Recognition of a Papaver LEA-2 domain protein by a helical minibinder

The target, a late embryogenesis abundant protein of the LEA-2 subgroup from Papaver, or possibly one domain of it: MVLFVASPFGHPTTEPEYAIDSISIKGINLTSPESLTLSPEFDISISYGNRDENMGLYYYEKGSFISISYSNFLLCSSGEIMPNFHQPKNNITVLGMVLKCSGVKITTTVHDSLLRDQRQGKIRFAIDMKIPIRADTGAVEVTARSILKVFCVIKVNGLAMDSEIISQKQCVLVNKIWRSNYKNKGSEDSENKLAKASS

The starting binder, of 83 residues: MSLRDLDRLDELLEELVDYLLAPAPGSREPMAAIVREVIATSDDPVVRRAGREVLEEGDMDGFADKAIILALRLRAADARARQ

Here is the predicted structure of the unmutated complex.
Amino acid sequence: MVLFVASPFGHPTTEPEYAIDSISIKGINLTSPESLTLSPEFDISISYGNRDENMGLYYYEKGSFISISYSNFLLCSSGEIMPNFHQPKNNITVLGMVLKCSGVKITTTVHDSLLRDQRQGKIRFAIDMKIPIRADTGAVEVTARSILKVFCVIKVNGLAMDSEIISQKQCVLVNKIWRSNYKNKGSEDSENKLAKASS
Amino acid sequence: MSLRDLDRLDELLEELVDYLLAPAPGSREPMAAIVREVIATSDDPVVRRAGREVLEEGDMDGFADKAIILALRLRAADARARQ
Repeated sequence: MVLFVASPFGHPTTEPEYAIDSISIKGINLTSPESLTLSPEFDISISYGNRDENMGLYYYEKGSFISISYSNFLLCSSGEIMPNFHQPKNNITVLGMVLKCSGVKITTTVHDSLLRDQRQGKIRFAIDMKIPIRADTGAVEVTARSILKVFCVIKVNGLAMDSEIISQKQCVLVNKIWRSNYKNKGSEDSENKLAKASS
Repeated sequence: MSLRDLDRLDELLEELVDYLLAPAPGSREPMAAIVREVIATSDDPVVRRAGREVLEEGDMDGFADKAIILALRLRAADARARQ
């Protein structure tokens, strides 16, 4: 329901922002005799940005999902490891998680490509996240939970614990939330379109 | 810029991201078509420049890098336009 003062009593008007703050990597050894079977471990720190001046956000572990891929090959994924927490208005919070898999069989094509990228010091990973959130409106009414689709691509200089991100770190919020009404809070995915002007 | 144009740019962003999440042989041409429509639809000079930079990349790796930057610029421009 839209309240008469939309911003203070509705949904946030400023979208959350996400970035990969850092990544530490273990369990990828491309030169061993058994280099086609990996046990990757990714220690990922995420920056959660809320620039909204009026509303906080609740984050939920249940329903969360994260995956990391190399060149369309899924290296590791896990559900329900992203944090439960409350984020106040005008706040940036950095929180970490560990994404660990074992027995990941890669092809020789993926192996050779990874090794080439490692030697060049530029390995590209795609990170795909589903992040359950709810607006903290300050009112007693509880808003519906939304699941954000967040897409990140980073380049790292190595496949080690001391890896550094050498690309931009900002992630893309893929799906529409709370801005489907152009200026107001409202339903997800805009069905609140003005009639198209004749072209 | 109309609300319909903003909604169209949102659709194009989602399509672009889908290709970037699951790249396949031949993905460059469909992505380039998306980028051309972004340039034609947006009146934001930062977005239009980012789009042209994508199309100027000669290899797929550089193309993908610039496409991600375009996606970020598109999202930022949408936030400004809706405020």

The site spans several target strands and their adjoining loops. Target F151, V153, V172 and V174 offer nonpolar surface, R124 and K155 carry positive charge, and E15 and D128 carry negative charge. The binder meets them mainly with helices 1 and 4.

All structures and binding effects described here are computed predictions, not measurements. Each trial mutates the template, meaning the best design so far, and is judged against it.

Trial 1. L3I/D65I alters binder L3, which has no steady contact with the target, and D65 on helix 4, which forms salt bridges with target R124 and K155. As modeled, the pair appears to impair binding severely, and the template stands. The variant cannot be placed reliably on the target. A likely cause is that isoleucine offers the two basic side chains no countercharge.

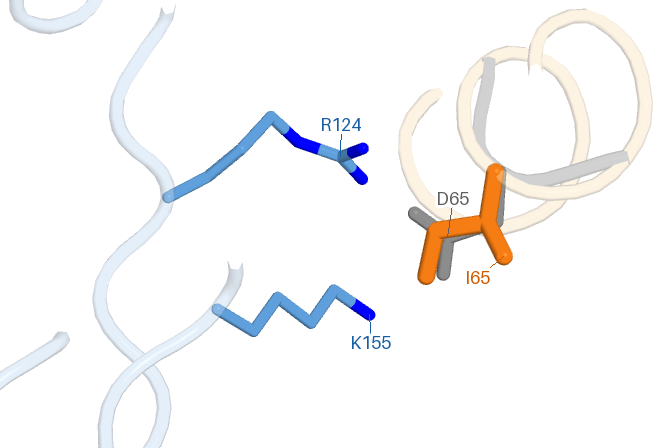
D65I overlaid on the template's pose, with the old side chain gray, the new one orange, and target R124 and K155 blue. These views use one predicted model apiece and draw its polar contacts as dashes; the text counts only contacts that most of the models share.

Trial 2. A22D/D65Q changes binder A22, a loop residue that grazes target N72, and again replaces the salt-bridging D65. It seems from the prediction that this variant binds far less strongly than the template. No dependable pose emerges. Glutamine can form hydrogen bonds but is neutral, so polarity may be no substitute for charge at position 65, although A22D could also contribute.

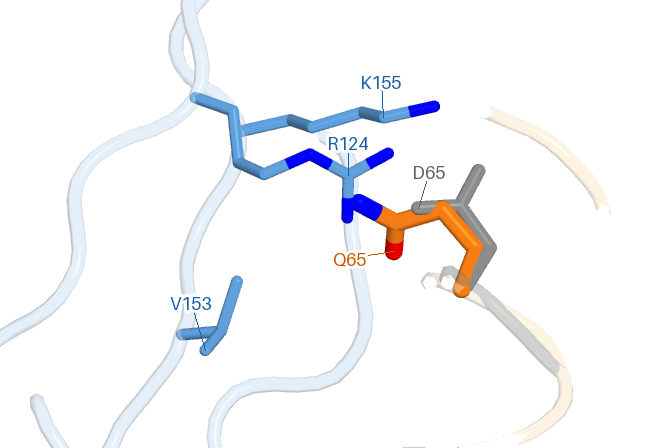
D65Q overlaid on the template's pose, beside target R124, V153 and K155.

Trial 3. L3V/D61Q combines a change at the noncontacting L3 with one at binder D61, which makes salt bridges to target R124 and K155 and a backbone hydrogen bond to R124. Per the model, binding moves sharply downward. The new contacts are uncertain, but the loss of an acid facing the basic patch is again a plausible explanation.

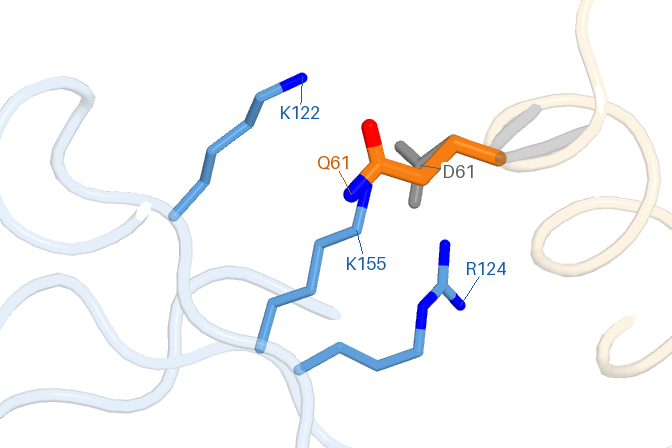
D61Q overlaid on the template's pose, beside target K122, R124 and K155.

Trial 4. D61S/D65L/L72R replaces both of those aspartates, along with binder L72, which rests against target Q170 and V172. The predicted result is a major setback. The binder finds no well-defined position, perhaps because it loses both acids while gaining a charge at a packing site. These effects cannot be separated.

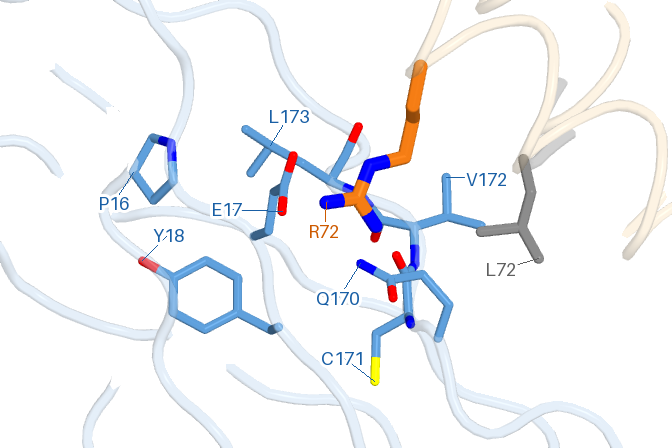
L72R overlaid on the template's pose, with target P16 to Y18 and Q170 to L173.

Trial 5. L3I/L20N/L72R changes three binder leucines: the noncontacting L3, L20 against target F151, and L72 against target Q170 and V172. What is modeled appears to weaken binding greatly. The pose is unresolved even with both aspartates present, which suggests that charge pairing needs support from nonpolar packing.

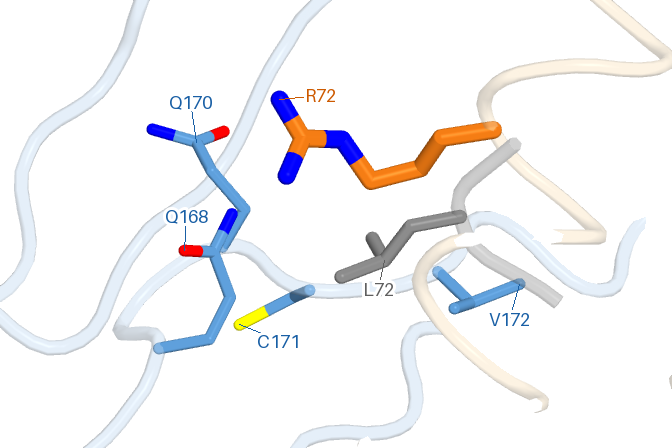
L72R with target Q168, Q170, C171 and V172.

Trial 6. L13F/E14G acts on helix 1, where binder L13 touches target V172 and E14 touches target V174. The variant is predicted to bind less strongly than the template. No reliable geometry shows why. Phenylalanine may crowd its neighbors, and glycine tends to destabilize a helix.

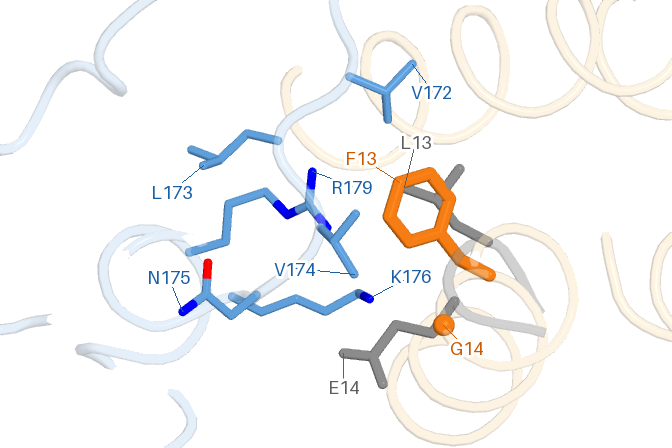
L13F/E14G with target V172 to K176 and R179.

Trial 7. R4H/D10E/A22I alters binder R4, which lacks a steady target partner, D10, which lies against target K176, and A22, which brushes target N72. Computed binding moves downward, and the starting design remains the template. With no trustworthy pose, the contacts do not explain the loss.

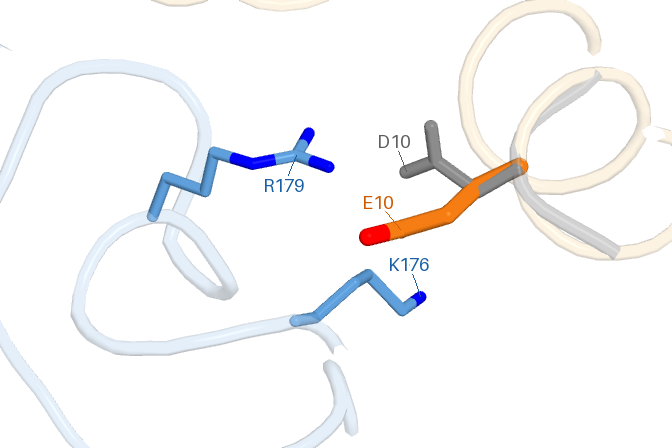
D10E overlaid on the template's pose, beside target K176 and R179.

Trial 8. A22Q/I68Y changes binder A22, at the edge of target N72, and I68, which sits against target V153. In summary, the prediction is a large improvement, and both mutations enter the template. Q22 still only grazes N72. Y68 spreads across target F151, C152, V153 and V172 and forms hydrogen bonds to the backbone of V153 and Q170. The pose shifts, and binder A71 leaves V172. Tyrosine's broad ring and polar hydroxyl plausibly suit a patch of nonpolar side chains and accessible backbone, though neither mutation is tested alone.

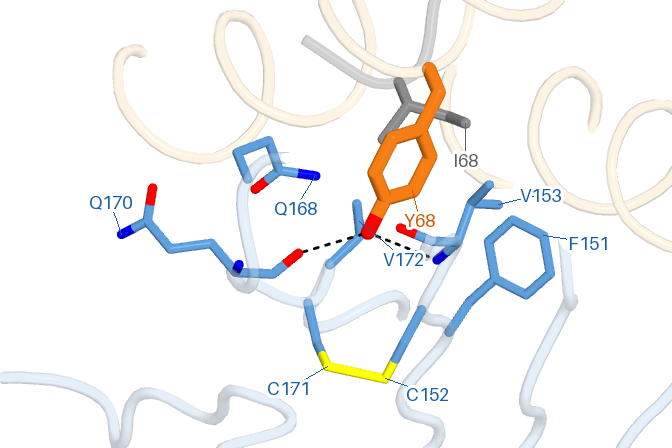
I68Y with target F151 to V153, Q168, and Q170 to V172.

Trial 9. L3A/D61Y alters the noncontacting L3 and binder D61, whose contact in the shifted pose is a backbone hydrogen bond to target R124. In the model, the pair appears to damage binding badly. No clear placement results. The aspartate may attract the basic patch even without a direct salt bridge, or tyrosine may be too bulky here.

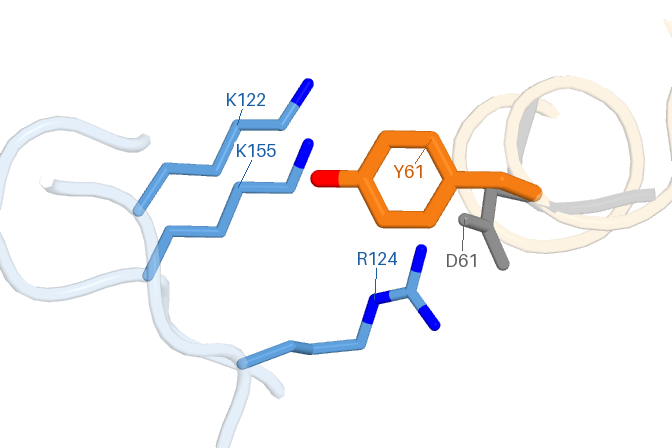
D61Y overlaid on the template's pose, beside target K122, R124 and K155.

Trial 10. D7E/R75H changes two charged binder residues. D7 forms a salt bridge with target R179. R75 forms one with target E15, touches L173 and hydrogen-bonds to its backbone, and lies against the like-charged K176. The modeled variant seems to bind far less strongly than the template. E7 has no steady contact, and H75 retains only the interactions with L173. Losing both salt bridges is a likely cause, but the share of each is unknown.

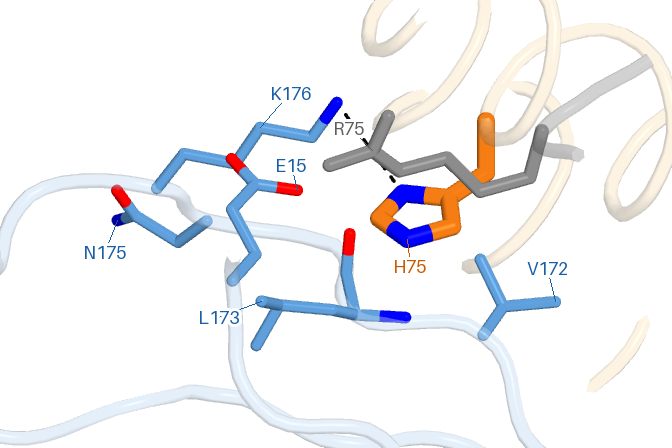
R75H with target E15, V172, L173, N175 and K176.

Trial 11. D61Q/Y68L replaces binder D61, hydrogen-bonded to target R124, and Y68, which covers target F151 to V153 and V172. According to the model, binding falls steeply. The bound arrangement is uncertain. Leucine has neither the ring nor the hydroxyl of tyrosine, but D61Q also accompanies a large loss in trial 3, so either mutation could be responsible.

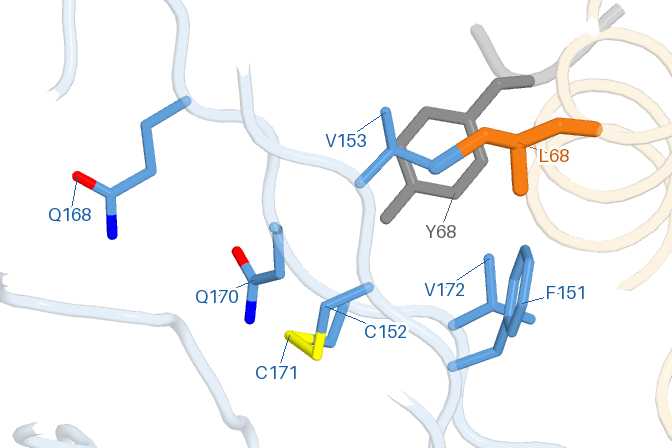
Y68L with target F151 to V153, Q168, and Q170 to V172.

Trial 12. L3E/A64L/D78I alters binder L3 and A64, neither in steady contact with the target, and D78, which forms a salt bridge with target K176. The computed verdict is an improvement, and all three mutations are carried forward. L64 now reaches target R124, while E3 and I78 have no steady partners. Binder D61 regains its salt bridge to target K155, and binder R75 settles against target V172. Added packing beside the basic patch may outweigh the lost bridge, although no single mutation can take the credit.

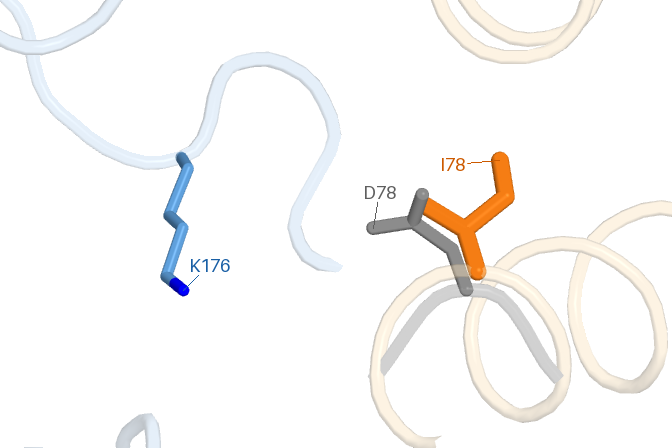
D78I with target K176.

Trial 13. D65G/Y68T replaces binder D65, paired with target R124 and K155, and Y68, seated on the patch around target V153. What is modeled here appears to impair binding heavily, and the template is kept. No convincing pose is found, plausibly because these small residues supply neither the charge nor the broad surface of their predecessors.

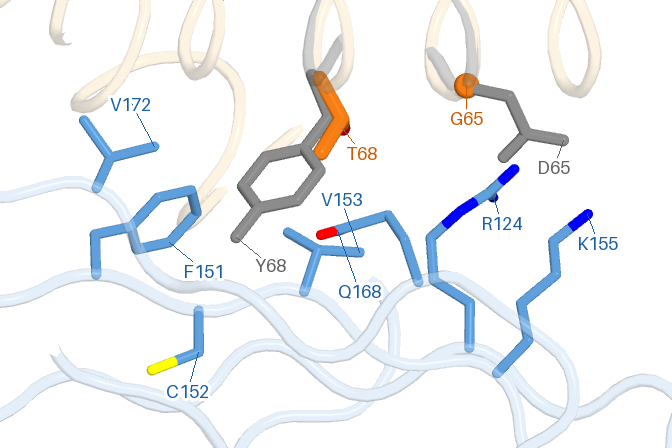
D65G/Y68T overlaid on the template's pose, with target R124, F151 to V153, K155, Q168 and V172.

Trial 14. E14A/R75H changes binder E14, against target V174, and R75, which pairs with target E15 and contacts V172 and L173. The variant is expected to bind about as strongly as the template, which is retained. A14 only skims V174, and binder A79 loses touch with E15. H75 keeps the packing and the hydrogen bond to the L173 backbone, and this time it also hydrogen-bonds to E15. The contrast with trial 10 may reflect that bond, the absence of D7E or the different template.

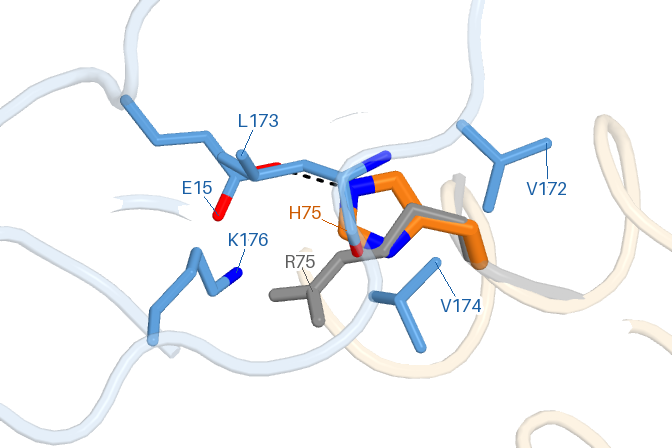
R75H with target E15, V172 to V174, and K176.

Trial 15. L21R/Q22A alters binder L21, which leans on target F151, and Q22, which lightly touches target S71 and N72. Per the model, binding moves upward, and the variant becomes the template. R21 keeps the F151 contact and adds a salt bridge to target D128, while A22 rests on N72. Binder D61 gains contact with target K122, whereas binder L13, E14 and A79 lose their packing contacts. Arginine plausibly fits because its hydrocarbon stem can lie on the ring while its tip reaches the acid, though Q22A may share in the gain.

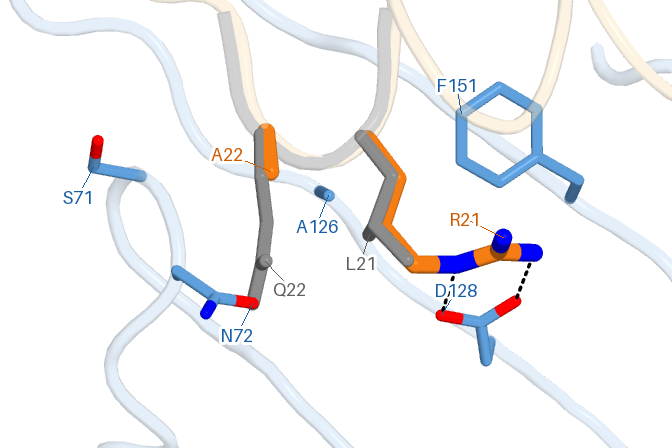
L21R/Q22A, with the previous binder overlaid on the new pose, beside target S71, N72, A126, D128 and F151.

Trial 16. V17H/D61Q replaces binder V17, against target F151 and V174, and D61, which now forms salt bridges with target K122, R124 and K155. The prediction amounts to a large setback, and the template is unchanged. H17 keeps both of valine's partners, but Q61 scarcely reaches R124 and K155, and binder L64 parts from R124. The lost charge pairing is the likelier cause, although a cost from histidine cannot be excluded.

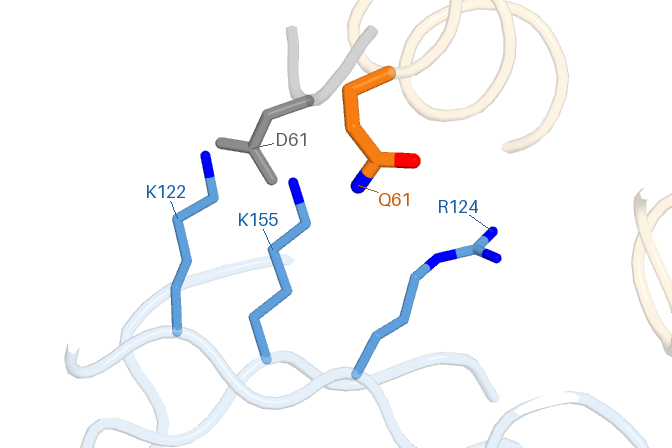
D61Q with target K122, R124 and K155.

The best design overall comes from trial 15 and is predicted to bind far more strongly than the start. It carries L3E/L21R/A64L/I68Y/D78I, with position 22 back at alanine, and its interface is modeled with confidence.

Its sequence: MSERDLDRLDELLEELVDYLRAPAPGSREPMAAIVREVIATSDDPVVRRAGREVLEEGDMDGFLDKAYILALRLRAAIARARQ

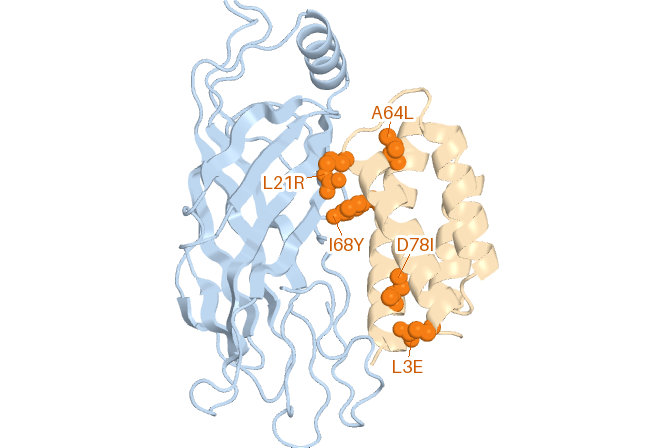
The final complex, with the target pale blue, the binder pale orange, and side chains that differ from the start as orange spheres.

The predictions favor a binder whose helix 4 combines negative charge with broad packing. Aspartates at binder positions 61 and 65 face the basic patch of target K122, R124 and K155, with leucine at 64 alongside. Tyrosine at 68 covers the surface around target V153 and bonds to the backbone, and leucine at 72 lies on target V172. Position 75 suits a side chain that engages both target E15 and the L173 backbone, as arginine does and histidine can in one setting. On helix 1, the favored design sets nonpolar residues at 17 and 20 against target F151, and arginine at 21 toward target D128.

Because mutations always come in combination, these preferences are inferences. The clearest things to avoid are neutral replacements for binder D61 or D65, small side chains in place of Y68, and arginine at 72, since every such substitution tried accompanies a large predicted loss of binding.